# Substitutions in an antibody Fv against an archaeal PadR-like transcriptional regulator

Target, a PadR-like family transcriptional regulator from Archaea: MSQLPRELKKGLIELSILGILSRGRKYGLEIIKELDSLSNGFLKIKEGTLYPALHRMEARGLIESEWEIVESGIPRKYYKLTDEGIKKYEEGKKIWKVMVESMNNILGENDE

Starting Fv, numbered sequentially along each chain: VH: QVQLVESGGGLVKPGGSLRLSCAASGFTFSDEYMSWVRQAPGKGLEWVGRIKTKAKGYTTDYAAPVKGRFTFSRDDSKNTLYLQMSSLKTEDTALYYCTTLIVSKTGGFTFEIYWGQGTLVTVSS VL: DIQMTQSPSSLSASVGDRVTITCRASQSIDEGLNWYQQKPGKAPKFLIYATDNLGGGVPSRFRGSGSGTDFTLTISSLQPEDFATYYCQQLFDVSFTFGQGTKVEIK

The predicted pose of the binder on its target:
Amino acid sequence: MSQLPRELKKGLIELSILGILSRGRKYGLEIIKELDSLSNGFLKIKEGTLYPALHRMEARGLIESEWEIVESGIPRKYYKLTDEGIKKYEEGKKIWKVMVESMNNILGENDE
Amino acid sequence: QVQLVESGGGLVKPGGSLRLSCAASGFTFSDEYMSWVRQAPGKGLEWVGRIKTKAKGYTTDYAAPVKGRFTFSRDDSKNTLYLQMSSLKTEDTALYYCTTLIVSKTGGFTFEIYWGQGTLVTVSS
Amino acid sequence: DIQMTQSPSSLSASVGDRVTITCRASQSIDEGLNWYQQKPGKAPKFLIYATDNLGGGVPSRFRGSGSGTDFTLTISSLQPEDFATYYCQQLFDVSFTFGQGTKVEIK
Repeated sequence: MSQLPRELKKGLIELSILGILSRGRKYGLEIIKELDSLSNGFLKIKEGTLYPALHRMEARGLIESEWEIVESGIPRKYYKLTDEGIKKYEEGKKIWKVMVESMNNILGENDE
Repeated sequence: QVQLVESGGGLVKPGGSLRLSCAASGFTFSDEYMSWVRQAPGKGLEWVGRIKTKAKGYTTDYAAPVKGRFTFSRDDSKNTLYLQMSSLKTEDTALYYCTTLIVSKTGGFTFEIYWGQGTLVTVSS
Repeated sequence: DIQMTQSPSSLSASVGDRVTITCRASQSIDEGLNWYQQKPGKAPKFLIYATDNLGGGVPSRFRGSGSGTDFTLTISSLQPEDFATYYCQQLFDVSFTFGQGTKVEIK
């Protein structure tokens, strides 16, 4: 986790954010909590890592943000996938599936 | 133009009661949550609480130091927010502001927070 | 409650100076932080909402930044009308707590 190459860590975080947002819009702290929960701590990240990734993805047109005043009266910034973000997510899932299968074959991890 | 005008402040002894009013204009009062914020002389800002709309049952939230002693209410027909204070303490001495958050959709999503001028409450023996 | 701590408590500066004020939250507040300006005898004035969005009519020399727990307000070139006390406020939970304020004074 902390020893992952910088390039690999960045790609994992982006695809993970796309996956979380594919299930519905989220605000930043929700994304952090779901990354931690769904990965059992493997992808536990801080705001200092999350928000630069979100801002880069927004600048690339993969996600967009919107403000909402929730029922409690608190303004919250939600992120959601754009159409391009959905396309990127579906592409990323396909690549991930091939990657996992290929690496399992190479590493001899194909238990039947 | 959004305007908020507080009134009803004054001098009261510890243990006393006082009722503050906030007259609102320039927006649809019944659609907006309303809040009170106070500022002790020479001190910083302190959130006091918030009352919701009729659609949300006029439910309220209060800061811990005032819970059980302060009661918010509103009269949507008069565009007026009220703060009933009881069991007043010297530490309640402050300038009391009413505030509201209003969403503007001009040029995209934005919001503004409006403040009145405040009304001074002095709790002293 | 979420505690908001501003730094410094006061500072002295000259017209034209770059001024930076920080605000730290006791826990993550996402991007939910507002900034206010208050001059003596006046009600607070809304400056910045949600970390970095300027309020209507606020000069572009004001800039907000940050996320999570650490936030800054920057005035790029201080003007005479900017000598005031500045407050941050979290809008992440219902306690809506303010920082203690930072007084910007003429040197």

All structures and outcomes here are model predictions, and none has been tested experimentally.

## Trial 1

Light-chain G32E alters a CDR-L1 glycine with no steady target contact. It is predicted to tighten the binder's hold relative to the starting design. The glutamate forms a salt bridge with target R76, and this charge pairing probably outweighs the loss of the backbone hydrogen bond from light-chain F92 to that arginine. The variant becomes the reference.

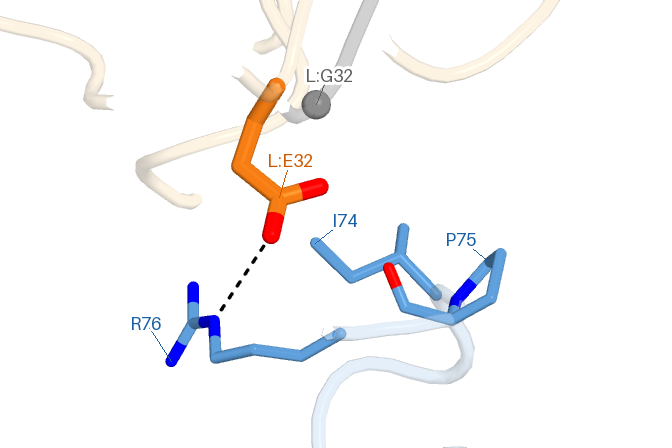
Light-chain G32E with target I74, P75 and R76; the old side chain is gray, the new one orange and target residues blue. Each close-up shows one of several predicted models, with close polar atoms joined by dashes; the description keeps to bonds found in a majority of the models.

## Trial 2

Heavy-chain K105Y replaces a CDR-H3 lysine that has no lasting contact with the target. In silico, it should lower affinity sharply. The variant cannot be placed confidently on the target, so contacts offer no explanation. The reference stands.

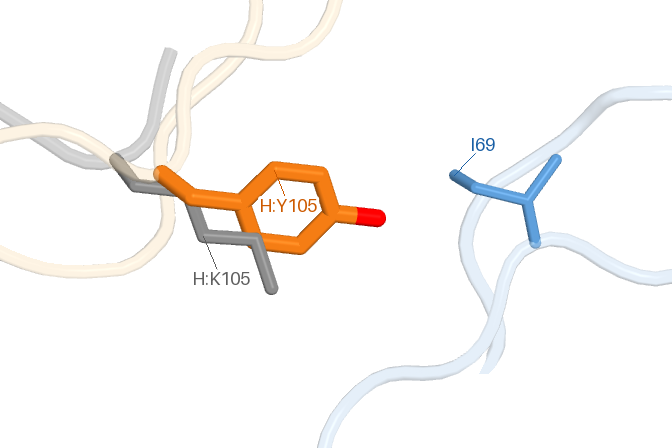
Heavy-chain K105Y with target I69.

## Trial 3

Heavy-chain K52N changes a CDR-H2 lysine that makes a salt bridge with target E71 and a hydrogen bond to its backbone. The interface is expected to become much weaker, and the substitution is dropped. No reliable binding geometry emerges, but the shorter, neutral asparagine presumably cannot replace the lysine's grip on this acidic loop residue.

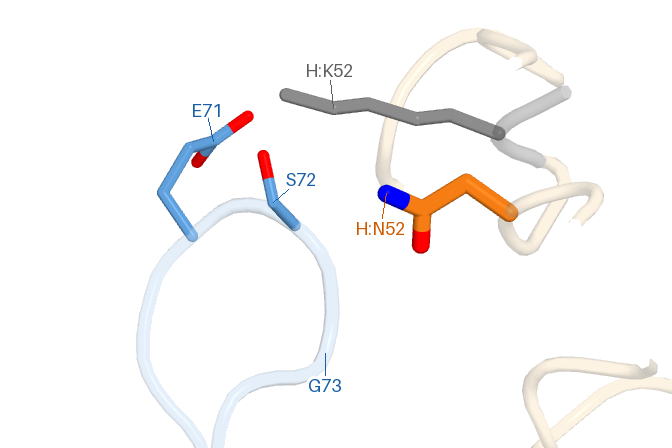
Heavy-chain K52N with target E71, S72 and G73.

## Trial 4

Light-chain L91Y replaces a CDR-L3 leucine lying against target I74. The variant is predicted to gain affinity and becomes the reference. Tyrosine reaches both I74 and P75, and light-chain F92 recovers its backbone hydrogen bond to target R76. The broad ring probably covers this nonpolar stretch of strand better than leucine does.

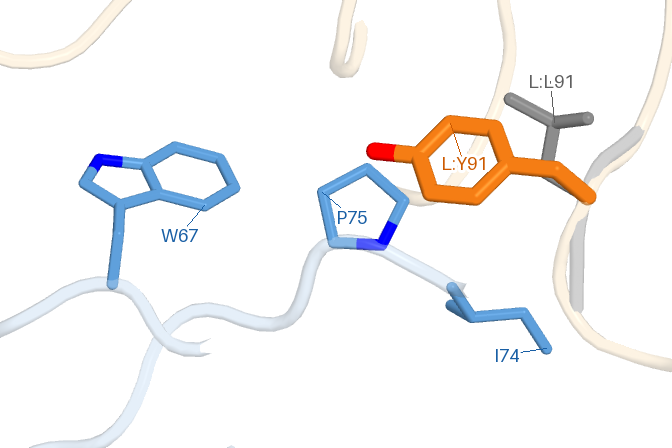
Light-chain L91Y with target W67, I74 and P75.

## Trial 5

Heavy-chain L101S shortens a CDR-H3 residue that rests on target P75. The modelled binder attaches more loosely, so the reference is unchanged. Serine hydrogen-bonds to the backbone of target G73, but both this position and light-chain Y91 lose touch with P75, and hydrogen bonds to the target's E71–S72 loop rearrange. In this setting, the polar contact seems not to repay the lost packing.

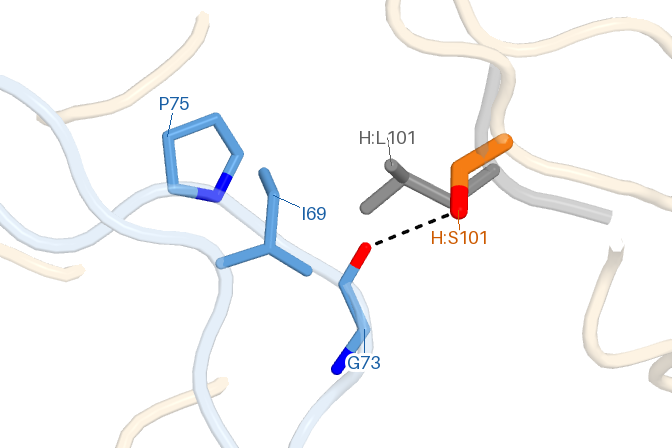
Heavy-chain L101S with target I69, G73 and P75.

## Trial 6

Heavy-chain L101S/V103W/F111Y is combined with light-chain G55A. In the reference, L101 and F111 contact target P75, V103 contacts target I69, and G55 has no steady partner. Together, the substitutions are predicted to tighten the hold, and all are carried into the new reference.

S101 only grazes target G73, W103 lies against I69, Y111 spans I69 and P75, and A55 stays out of contact. Target W67 gains a backbone hydrogen bond from heavy-chain K105 and packing from light-chain Y49 and N53, while the F92 bond to R76 is lost. The larger aromatics may compensate for the serine, which is unfavorable alone, but no single substitution can be credited.

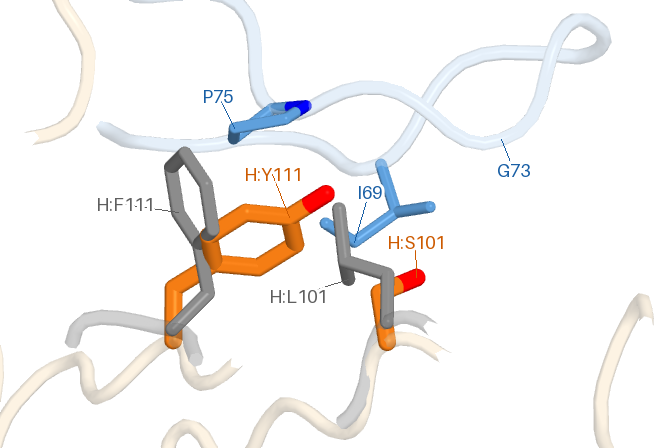
Heavy-chain L101S/F111Y with target I69, G73 and P75.

## Trial 7

Light-chain S28G removes a CDR-L1 side chain that hydrogen-bonds to target E47. By computation, affinity should fall steeply, and the reference stays. Glycine merely brushes target L29 and E47. The missing hydroxyl is the likely cause, perhaps along with a more flexible loop.

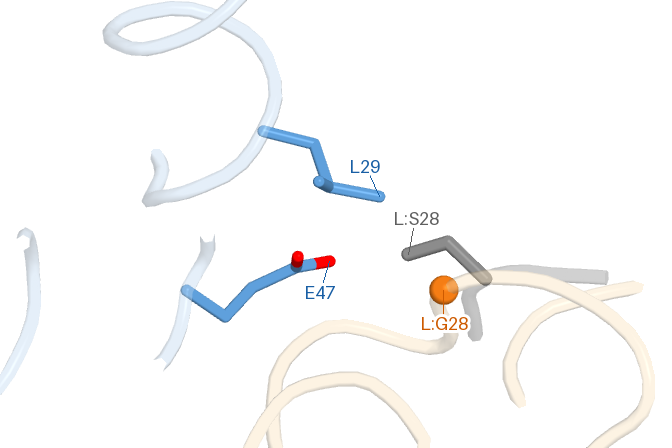
Light-chain S28G with target L29 and E47.

## Trial 8

Heavy-chain F109W enlarges a CDR-H3 ring that packs against target W67, I69 and P75. The predicted interface becomes far weaker, so phenylalanine is kept. Tryptophan makes only glancing contact with W67. Heavy-chain W103 picks up W67 and P75, but heavy-chain K105 loses its hydrogen bond and Y111 leaves I69. The bulkier ring appears to unsettle the loop's fit.

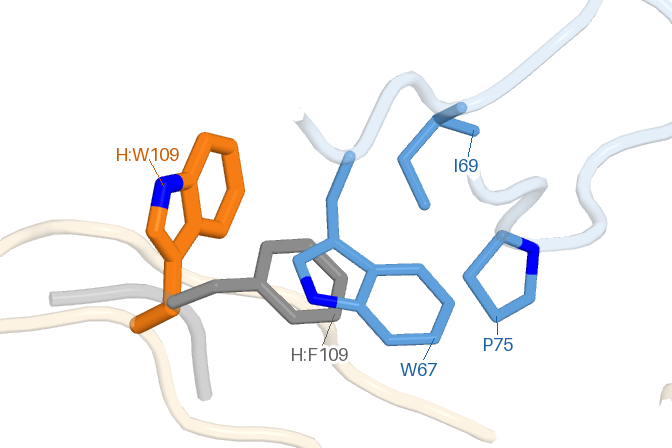
Heavy-chain F109W with target W67, I69 and P75.

## Trial 9

Heavy-chain R50L is combined with light-chain S28D/N53G/Y91R. R50 hydrogen-bonds to the backbone of target S72 and S28 to target E47, while N53 contacts target W67 and Y91 covers target I74 and P75. The variant is expected to lose much of its affinity and is set aside.

Both hydrogen bonds disappear, G53 loses W67, and R91 keeps only I74. D28 touches target L29 but puts a negative charge beside E47. Repulsion and lost contacts could all contribute, and their shares cannot be separated.

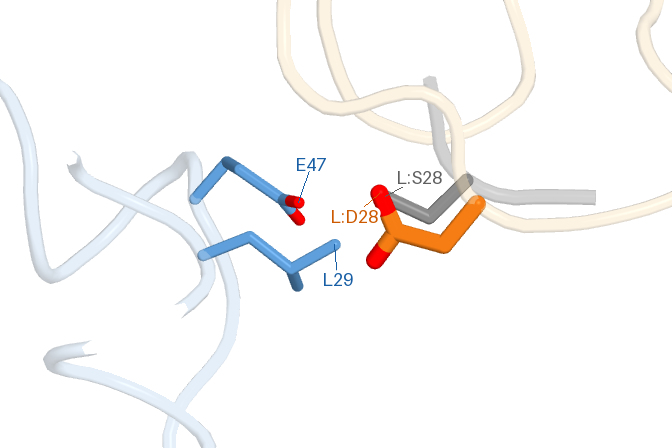
Light-chain S28D with target L29 and E47.

## Trial 10

Heavy-chain W103Y exchanges the aromatic residue lying against target I69. In the model, this variant binds about as tightly as the reference. Tyrosine keeps the I69 contact, suggesting that either ring supplies enough nonpolar surface. W103 is retained.

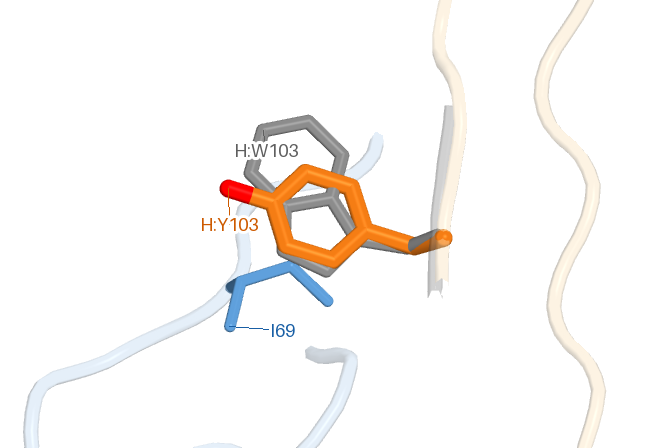
Heavy-chain W103Y with target I69.

## Trial 11

Light-chain E31I replaces a CDR-L1 glutamate that packs against target Y51; its starting salt bridge with target K77 is absent in the reference. The substitution leaves the predicted hold tighter and is carried forward. Isoleucine contacts both Y51 and K77, although light-chain D30 loses a hydrogen bond to the backbone of target L29. A nonpolar side chain probably suits the tyrosine ring and the lysine's hydrocarbon stem better than an unpaired charge does.

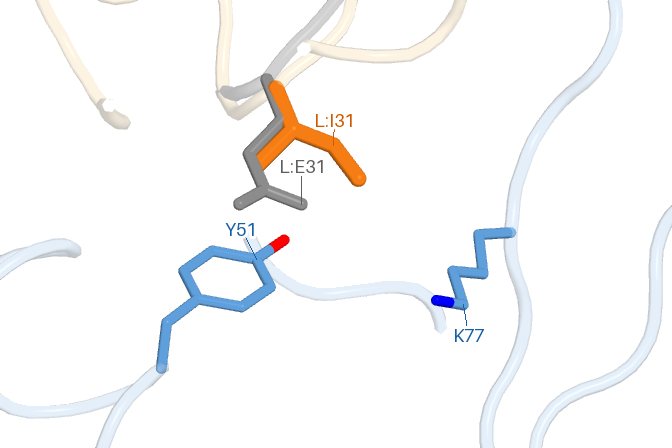
Light-chain E31I with target Y51 and K77.

## Trial 12

Light-chain A50F enlarges a CDR-L2 alanine that touches target W67. In silico, it should reduce affinity greatly, so alanine stays. Phenylalanine reaches W67 and P75, but heavy-chain F109 and Y111 lose target I69, and light-chain Y49 loses W67. The ring probably crowds neighbors that already fit well.

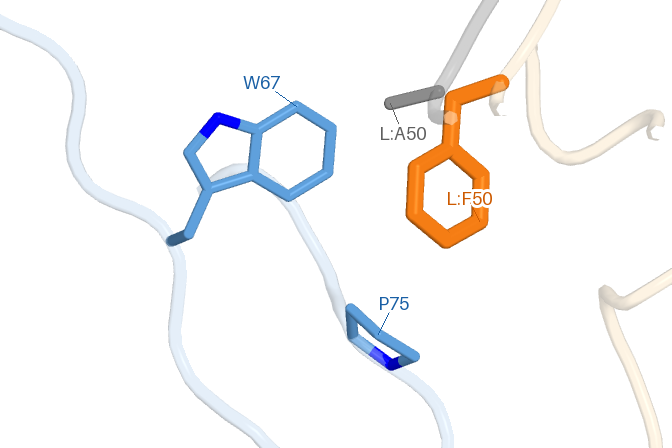
Light-chain A50F with target W67 and P75.

## Trial 13

Heavy-chain R50S/Y111M is combined with light-chain D30V/E32M. R50 bonds to the backbone of target S72, Y111 covers target I69 and P75, and E32 pairs with target R76. D30 contacts target G28 and L29 and hydrogen-bonds to Y51, though it sits near the like-charged E47.

The computed interface becomes much weaker, and the reference stands. No dependable bound structure is obtained. Removing polar anchors from both chains is a plausible cause, but no individual substitution can be blamed.

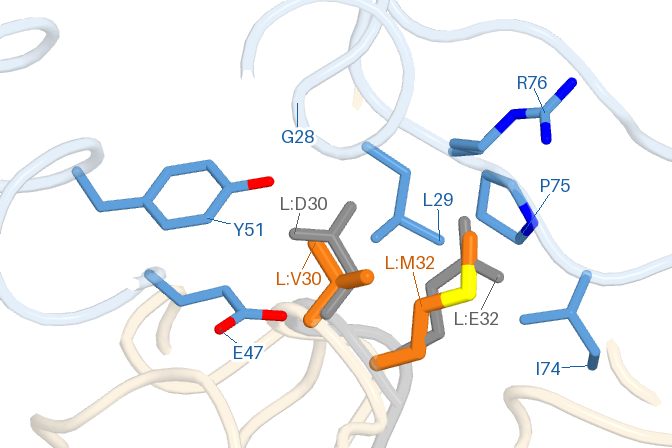
Light-chain D30V/E32M with target G28, L29, E47, Y51, I74, P75 and R76.

## Trial 14

Heavy-chain K52L/K105A is combined with light-chain Y91W/F92Y. K52 grips target E71, K105 bonds to the backbone of target W67, Y91 covers target I74 and P75, and F92 touches target L29. The variant is predicted to lose affinity heavily and is not kept.

L52 and A105 make no steady contacts, and W91 retains only P75. Y92 keeps L29 and adds packing and a backbone hydrogen bond to target R76. Losing the K52 salt bridge may matter, as K52N suggests, but this combination does not isolate it.

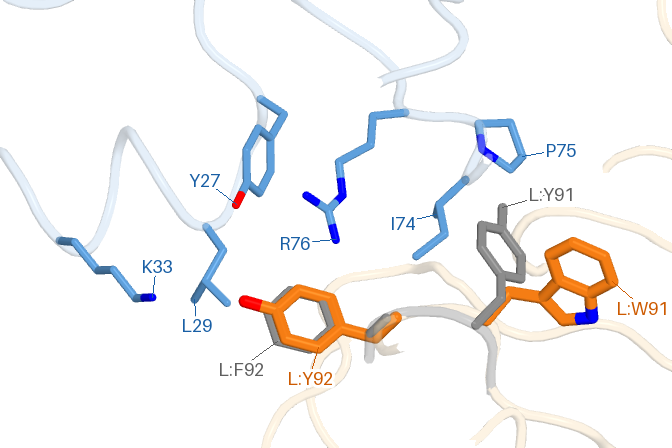
Light-chain Y91W/F92Y with target Y27, L29, K33, I74, P75 and R76.

## Final design and target preferences

The best design is the trial 11 reference, carrying heavy-chain L101S/V103W/F111Y and light-chain E31I/G32E/G55A/L91Y. It is predicted to bind far better than the start, with a confidently modelled interface.

Final sequence: VH: QVQLVESGGGLVKPGGSLRLSCAASGFTFSDEYMSWVRQAPGKGLEWVGRIKTKAKGYTTDYAAPVKGRFTFSRDDSKNTLYLQMSSLKTEDTALYYCTTSIWSKTGGFTYEIYWGQGTLVTVSS VL: DIQMTQSPSSLSASVGDRVTITCRASQSIDIELNWYQQKPGKAPKFLIYATDNLAGGVPSRFRGSGSGTDFTLTISSLQPEDFATYYCQQYFDVSFTFGQGTKVEIK

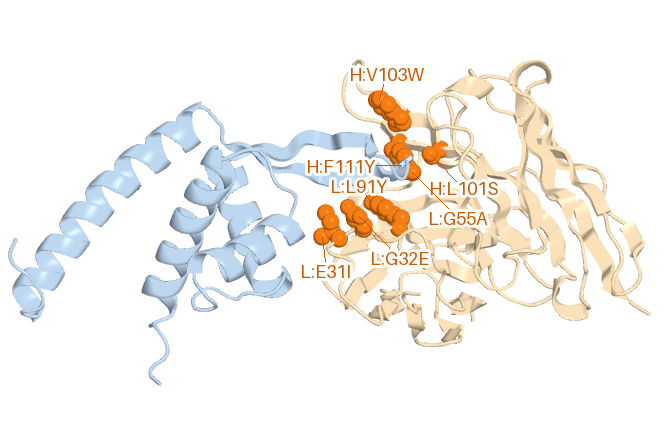
The final complex, with the target pale blue, the binder pale orange and side chains that differ from the start as orange spheres.

The predictions favor well-fitted aromatics over the target's nonpolar strand residues W67, I69, I74 and P75: phenylalanine at heavy-chain 109, tyrosine at light-chain 91, and tryptophan or tyrosine at heavy-chain 103. Heavy-chain Y111 also covers this surface, though its benefit is not isolated. Beside target Y51 and K77, nonpolar isoleucine is preferred at light-chain 31.

Around this patch, they favor matched polar partners: lysine at heavy-chain 52 for target E71, glutamate at light-chain 32 for R76, and serine at light-chain 28 for E47. Heavy-chain R50 and light-chain D30 supply further hydrogen bonds, but are changed only in combinations.

The models disfavor removing these anchors, adding bulk at light-chain 50 or heavy-chain 109, placing tyrosine at heavy-chain 105, and introducing heavy-chain L101S on its own. Additional negative charge beside target E47 is also suspect.